The binder covers a surface of a PAS domain-containing protein from Phyllobacterium where a stretch of β-sheet, with its connecting loops, lies beside a helical segment. The sheet mixes exposed leucine and methionine with glutamates and arginines, so it offers both greasy and charged partners. Every structure and outcome here is a computed prediction, and none comes from a binding experiment.

Target sequence: MQPGKSHELIAYWEQLRGTRAAPERAEIAPAAISRQLADIFILQASAGGEAKFRLAGTRICSIHGRELKDSPFGTLWQTEDRRHISGLIANSLAGKKPVSINAEGMSVRERLSLFEFTLLPLASEASEQFMLGMIVSLGQPFWLESDSIIENSIRSIATLDSRRISRDQVVSRTLQSPKSAIHTIIGKKADHLRLLEGGKSSKQAKTDVKPLS

Starting binder: MSLEEALFRFFSGLVGDPEYDEDVREIVRFIIEENPDLFDRDEPLTDEELWAIFDAFMELLNGNVFSESSLRRVFERRKGRLRRIIEDYQRRRR

Here is the predicted structure of the unmutated complex.
Amino acid sequence: MQPGKSHELIAYWEQLRGTRAAPERAEIAPAAISRQLADIFILQASAGGEAKFRLAGTRICSIHGRELKDSPFGTLWQTEDRRHISGLIANSLAGKKPVSINAEGMSVRERLSLFEFTLLPLASEASEQFMLGMIVSLGQPFWLESDSIIENSIRSIATLDSRRISRDQVVSRTLQSPKSAIHTIIGKKADHLRLLEGGKSSKQAKTDVKPLS
Amino acid sequence: MSLEEALFRFFSGLVGDPEYDEDVREIVRFIIEENPDLFDRDEPLTDEELWAIFDAFMELLNGNVFSESSLRRVFERRKGRLRRIIEDYQRRRR
């Protein structure tokens, strides 16, 4: 997980805007975000038009297996989500309110990965609107960038209007439907799996749990 | 090839990360050992029984971090292969 990148970008955005609703595009200093440029994108929306990538970082393009400049942002998303994404962008731009989207990406080889999209509206003239954005892989799967993501689906959405929505709150909403009591099986938290494997507890819970039926 | 090894290859390819191979193998072994009535019978598994195996694996590995709709989409595309693995085992054990 790389949880610090999105928080750093949001903090920078907040610092720049100060008391204003949003910072202007010209205030974004490339040197201040140079370490993050590969994960950053800019969306541009003309009056009455859809949001398109004005710029997209090299890692974002590599993850999706194509150059994204000039592509509509909606093309990253499954068809069923595109109207919702358009609404989120429109509302964010109108209210100058950041949005965070947790997404599930599916690759060409049908593998799944988790992403966090951060969308930060910029102050702009009415005829042209811009967003600063970031895509961060939450699991950094080994195949990322070699097995292209072909579509994303919305997992959860958080507006950052409250400014202090903790990452735990967003993750908690995402996990509201867990089915199993076995939760920390991912490698870094495989202690739970080792408990099952090691048999230290030999818990009758394993023998009392009926098999899948 | 053994049922354990065939299922390991199936799920390891889905996970796509060798760091988890040991975990994948342990989960596969657990599922096989805890469900002899699914694997050691003559009847083919139903789609819902295949889904139960797939869903159980994903819950044990990831703690259900992916939505059911995404898991169902992956399952629907891969269920034929999962079925063949299990049916080949059922046929061989006769």

At the start, the loop between the binder's third and fourth helices lies on the sheet. Binder F66 rests against target E104, L112, S113 and L114, while binder S67 and S70 hydrogen-bond to E104. Along helix 4, binder R73 pairs with target E151, and R77 and R78 with target E110. On the flanks, binder L60 and L61 meet target I185, the backbone of binder G13 bonds to target R111, and binder D17 and P18 lie against target F142. Each variant is compared with the reference, the best design up to that point, and all substitutions are in the binder.

L61F makes the design more likely to bind, by the model. The leucine in helix 3 lay against target I185, whereas the phenylalanine finds no consistent partner and the binder settles differently. The larger ring may favor that new seating, but the contacts do not explain the gain. This variant becomes the reference.

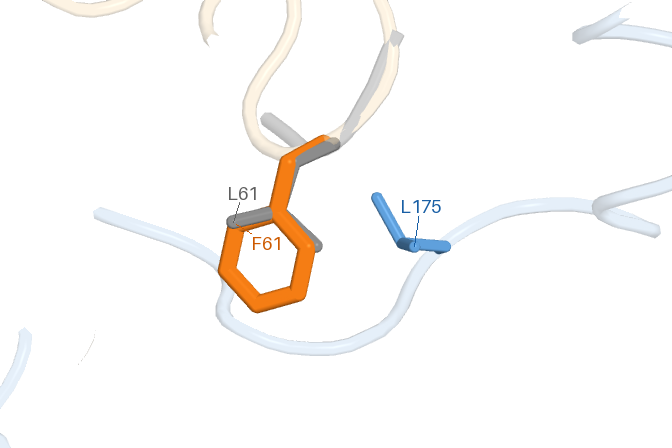
L61F near target L175, with the old side chain in gray, the new one in orange and target residues in blue. Each close-up shows one of several predicted models, with close polar atoms joined by dashes; the text goes by what most predictions agree on, which may be fewer bonds.

E48I leaves the predicted chance of binding about the same. Neither side chain at this helix 3 position holds on to the target, which may be why losing the charge matters little, even though the binder moves. The reference stays.

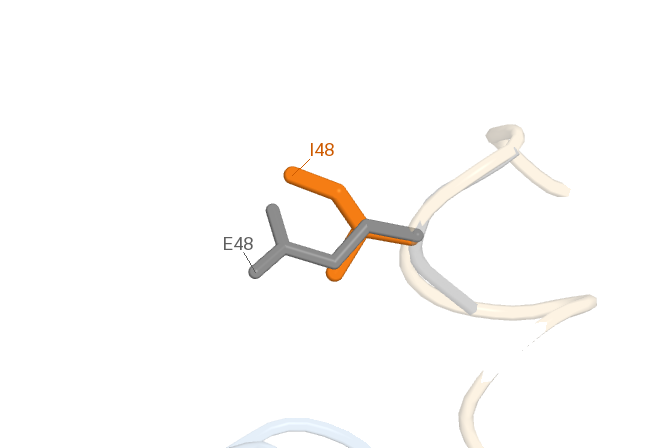
E48I, with no target residue near enough to draw.

With F66L+R93Y, the model finds binding far less likely. It cannot place the binder with confidence, so there are no new contacts to read. F66 covered the patch around target L112 and L114, while R93, at the end of helix 4, had no regular partner. A leucine too small for that patch is the natural suspect, though the pair does not isolate it.

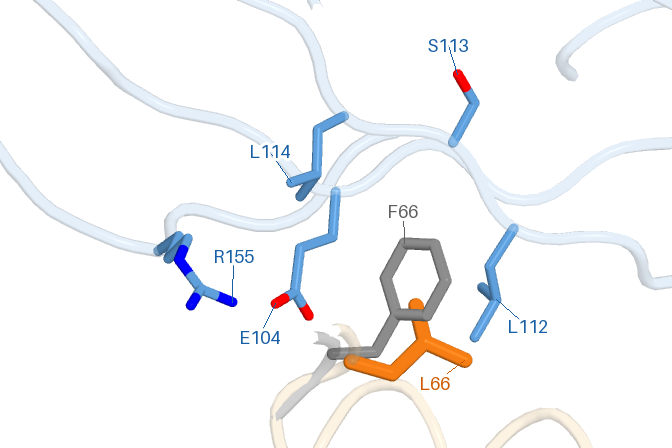
F66L overlaid on the earlier pose, beside target E104, L112, S113, L114 and R155.

E19K lowers the modelled likelihood of binding. This loop residue has no lasting contact in either form, yet the binder repositions. Binder G13 loses target R111, D17 leaves target F142 and V65 leaves target L114, while binder R78 gains a bond to the backbone of target E110. The charge reversal seems to act indirectly, and E19 is kept.

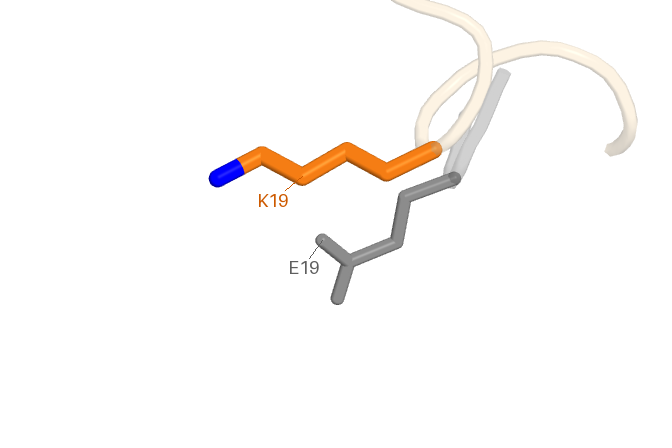
E19K, with no target residue in range.

D40V+R41Y+E49V+S67E is much less likely to bind, by the model, and yields no reliable complex. Loop residues D40 and R41 did not engage the target, and E49 in helix 3 only grazed target K200. S67, however, bonded to target E104, and a glutamate there would set one carboxylate against another. That is a plausible cause, but the other substitutions could contribute.

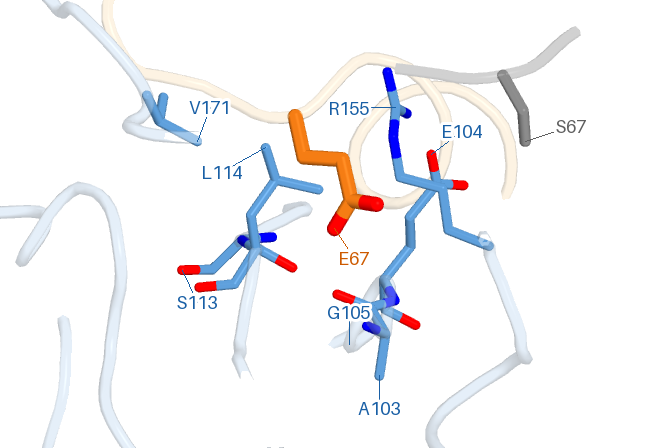
S67E overlaid on the earlier pose, with target E104, L114 and R155 among its neighbors.

For E59Q+R73A, binding is predicted to be less likely. In the reference, E59 in helix 3 forms a salt bridge with target K189, and R73 pairs with target E151 and hydrogen-bonds to target S153. Neither replacement keeps a contact, and the binder moves. Losing complementary charges probably costs something, although the cost cannot be divided between the two sites.

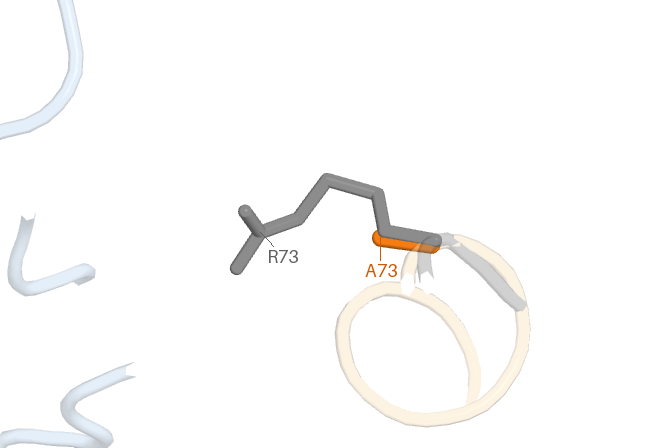
R73A, with no target residue close enough to show.

E49L makes no real difference to the predicted chance of binding. The leucine trades a glancing contact with target K200 for hydrophobic contact with target L193, and in the adjusted pose binder L14 meets target E110. These additions bring no evident benefit, so the substitution is not kept.

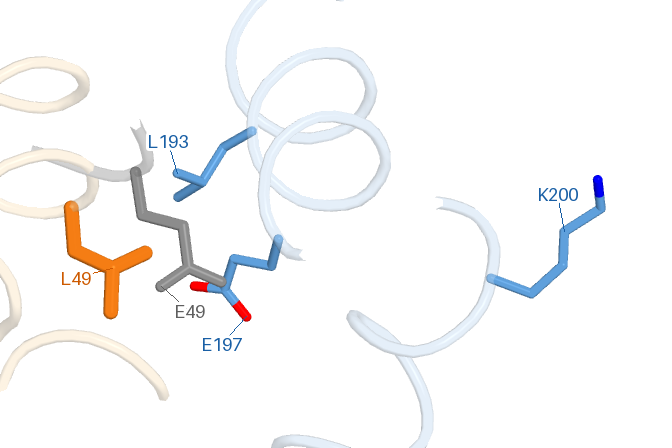
E49L beside target L193, E197 and K200.

R41I+T46Y sharply reduces the computed likelihood of binding, and no dependable pose emerges. Both residues lie in the loop before helix 3, and neither had a stable hold on the target, so the contacts offer no explanation. More hydrophobic side chains might disturb the loop itself.

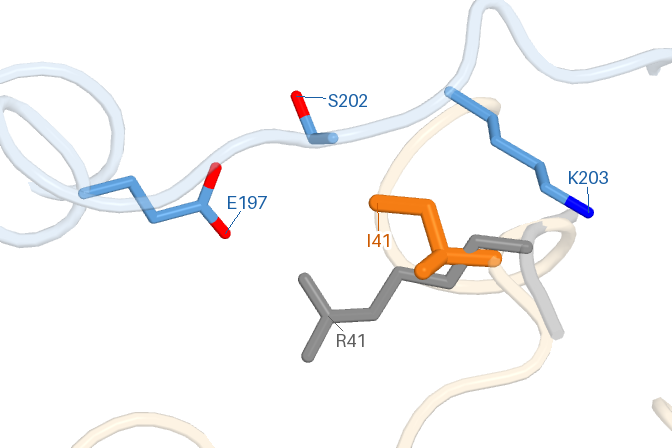
R41I overlaid on the earlier pose, near target E197, S202 and K203.

The model rates E4F+D17E less likely to bind. Position 4, in helix 1, stays clear of the target. D17 lay against target F142 and formed a salt bridge with target R173, and the longer glutamate does neither, despite having the same charge. As the binder moves, G13 loses target R111, V65 loses target L114, and R78 switches from the backbone of target R109 to that of E110. Side-chain length may matter at 17, but E4F could share the blame.

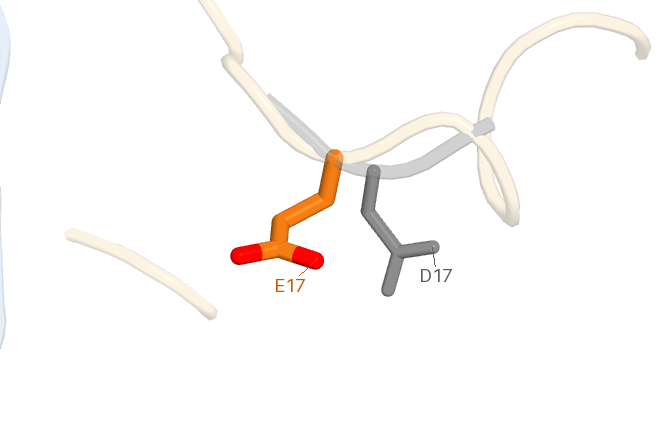
D17E, with no target residue within drawing distance.

E49R also comes out less likely to bind in the model. The arginine gives up the faint contact with target K200 and finds no other. Binder G13, D17 and V65 lose the same partners as with E19K, while binder E59 and R78 gain hydrogen bonds to target K189 and the E110 backbone. Since leucine is tolerated here, the trouble is probably the added positive charge near a lysine-rich stretch of the target, more than the missing glutamate.

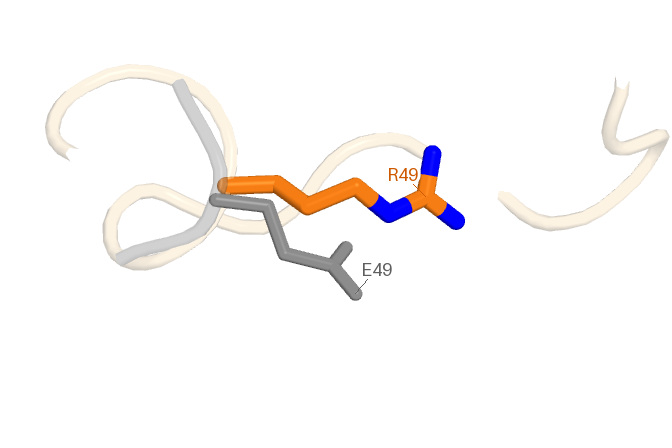
E49R, shown without target residues because none is near.

V15F makes binding far less likely, by the model, which no longer settles on a credible complex. The valine in helix 1 only brushed target W143. A phenyl ring may be too bulky so close to the bond between binder G13 and target R111, or it may disrupt the binder's own packing.

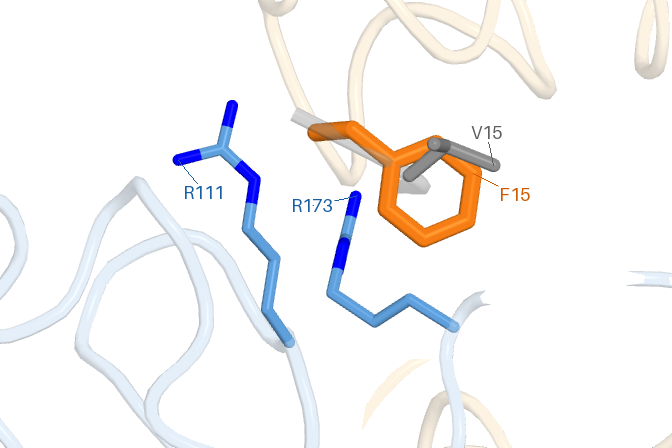
V15F overlaid on the earlier pose, near target R111 and R173.

L3V+D40E+E48D+L60A raises the predicted likelihood of binding. Positions 3, 40 and 48 stay off the target before and after. L60 in helix 3 pressed against target I185 and I186, whereas alanine only skims I182 and I185. A smaller side chain may let the helices sit together more comfortably as the binder adjusts, but no single substitution can be credited. All four enter the reference.

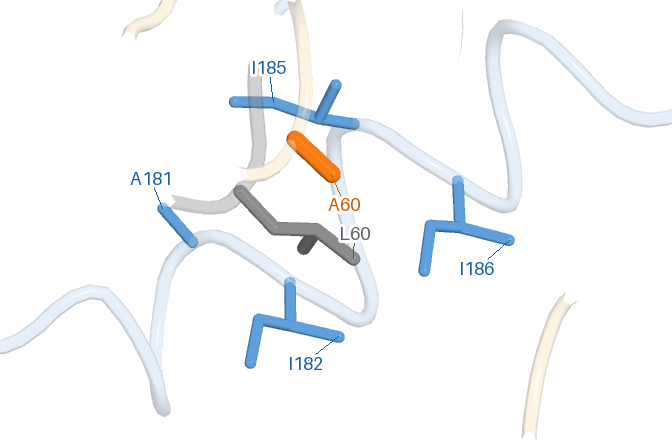
L60A facing target A181, I182, I185 and I186.

D55S+R73L is less likely to bind than this new reference, by the model. D55 in helix 3 had a salt bridge with target K189, which serine scarcely reaches. R73 bonded to target Q78 and paired with E151, and in the altered pose leucine lies against target M106 instead. Hydrophobic contact apparently does not repay the lost polar ones. As with E59Q+R73A, a K189 salt bridge disappears too, so the arginine's own share is uncertain.

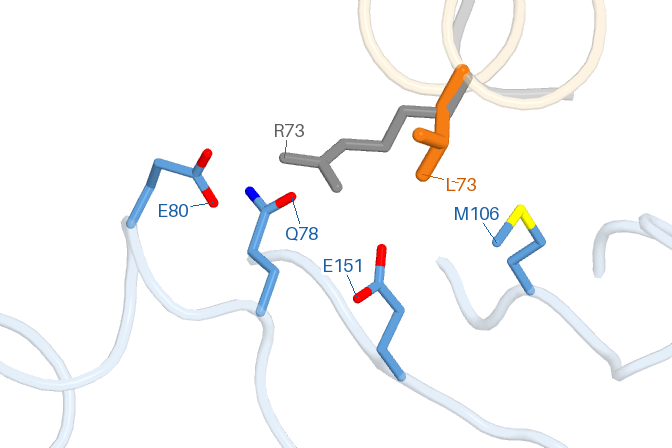
R73L among target Q78, E80, M106 and E151.

With L38H, the modelled chance of binding falls steeply. This loop leucine touched target L193 only lightly, and histidine loses even that. The binder shifts, again giving up the contacts of G13 with target R111 and D17 with target F142 while R78 bonds to the target E110 backbone. So light a contact hardly explains so large a drop, and the leucine may help hold the binder's own shape.

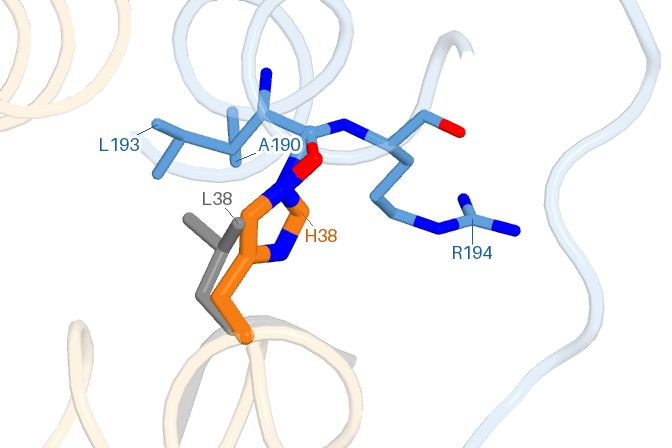
L38H near target A190, L193 and R194.

E40F is far less likely to bind, according to the model, and its placement becomes uncertain. The glutamate had no persistent partner, so no lost contact accounts for this. Aspartate and glutamate both serve here, while valine appeared in another heavily penalized variant, suggesting that this loop position prefers an acidic or at least polar residue.

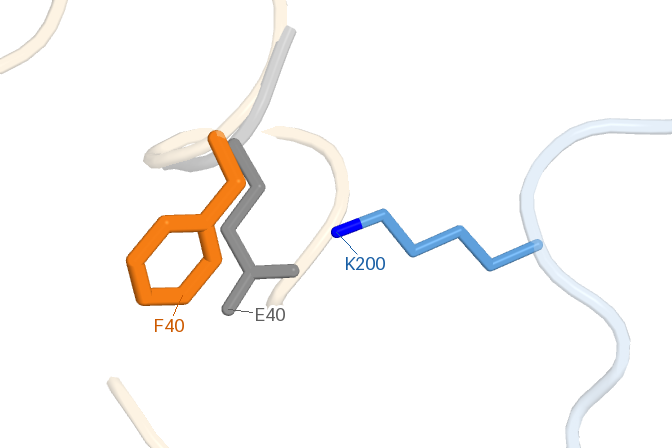
E40F overlaid on the earlier pose, near target K200.

For L14M+E26V+E34K+F66W, the model makes binding less likely. Tryptophan covers the same sheet residues as F66, but M14 in helix 1 loses the leucine's contact with target E110. In helix 2, V26 loses a light touch on target K179 and I182, and K34 replaces a salt bridge to target R194 with a marginal contact between like charges. The binder moves and G13, D17 and V65 lose their partners, although binder R73 lies closer against target E151, and R78 and R81 gain interactions with target E110. With so much changed, the tryptophan cannot be judged alone.

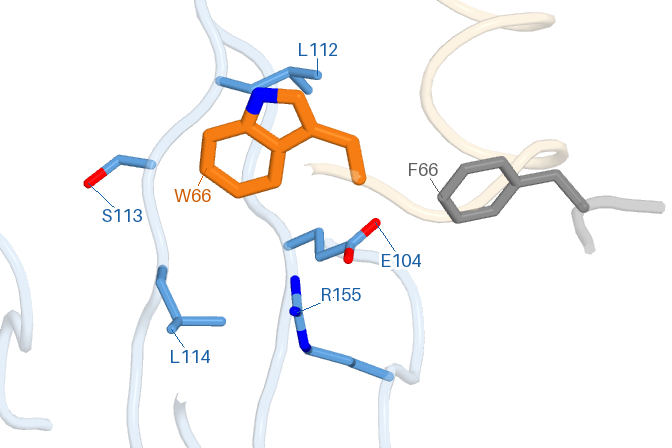
F66W against target E104, L112, S113, L114 and R155.

N62Y improves the odds of binding, by the model. The asparagine in helix 3 just reached target T174, and the tyrosine has no sustained contact. In the new pose binder I27 leaves target I182, and binder E59 loses its salt bridge with target K189. The contacts do not explain the gain, though they suggest that this bridge is dispensable. Y62 joins the reference.

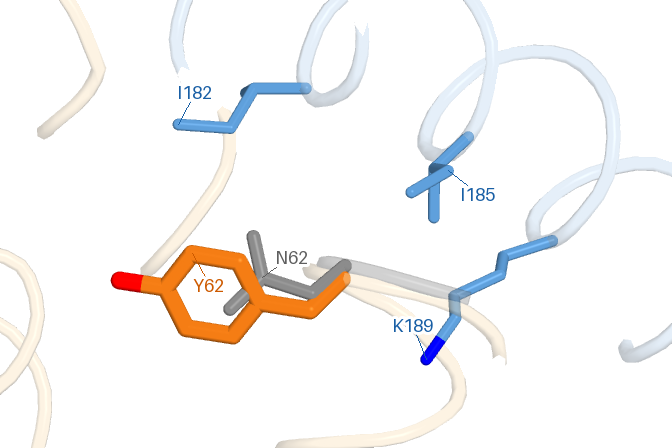
N62Y near target I182, I185 and K189.

E59R+V65Q is predicted to be more likely to bind. E59 by now has no partner, and the arginine lightly meets target I185. In the loop, glutamine gives up the valine's contact with target L114 but keeps the backbone hydrogen bond to target R155, which does not require a particular side chain. The binder adjusts again, and the source of the gain is unclear. Both substitutions are kept.

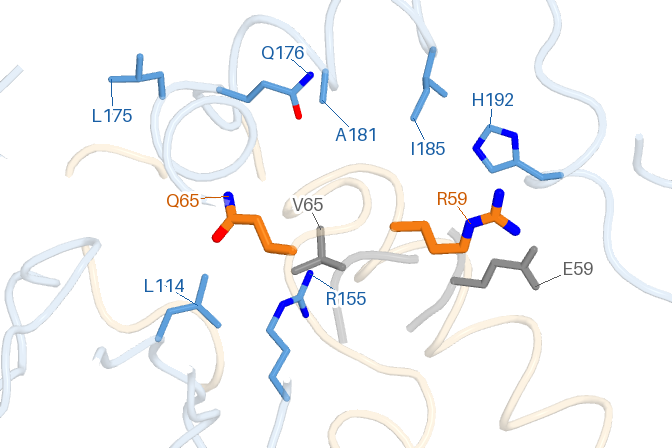
V65Q and E59R, with nearby target residues including L114, R155 and I185.

This last variant is the best overall, carrying L3V+D40E+E48D+E59R+L60A+L61F+N62Y+V65Q. By the model it is far more likely to bind than the starting design, and its interface is predicted with confidence.

Final binder: MSVEEALFRFFSGLVGDPEYDEDVREIVRFIIEENPDLFERDEPLTDDELWAIFDAFMRAFYGNQFSESSLRRVFERRKGRLRRIIEDYQRRRR

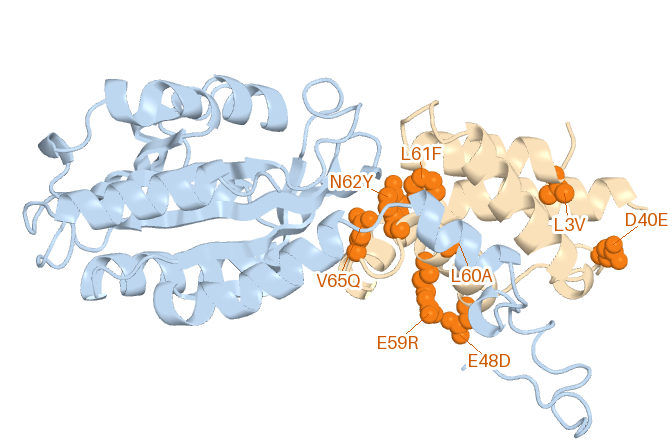
The final complex, with the target in pale blue, the binder in pale orange and the side chains that differ from the start as orange spheres.

On the target's sheet, the predictions favor an aromatic residue at binder 66 over L112 and L114, small hydrogen-bonding residues at 67 and 70 for target E104, and valine at 74 against target M106 and L112. They favor arginines at 73, 77 and 78 facing target E151 and E110, with the backbone at 64 and 65 bonded to target R155. Most of this is inferred from retained contacts and combined substitutions. At one flank, the favored poses keep binder G13 on target R111 and D17 on target F142.

The target's helical segment is best matched by hydrophobic side chains. In the final model, binder F61 lies against target P178 and I182, I27 against I182, F30 against I186 and A56 against L193, with a small alanine at binder 60 and tyrosine at 62. The predictions argue against a bulky ring at binder 15 or 40, histidine at 38 and positive charge at 19 or 49, and more tentatively against an acid at 67 or removing the arginine at 41 or 73. Several of these positions hardly contact the target, so residues that may support the binder's shape and seating deserve as much care as those in the interface.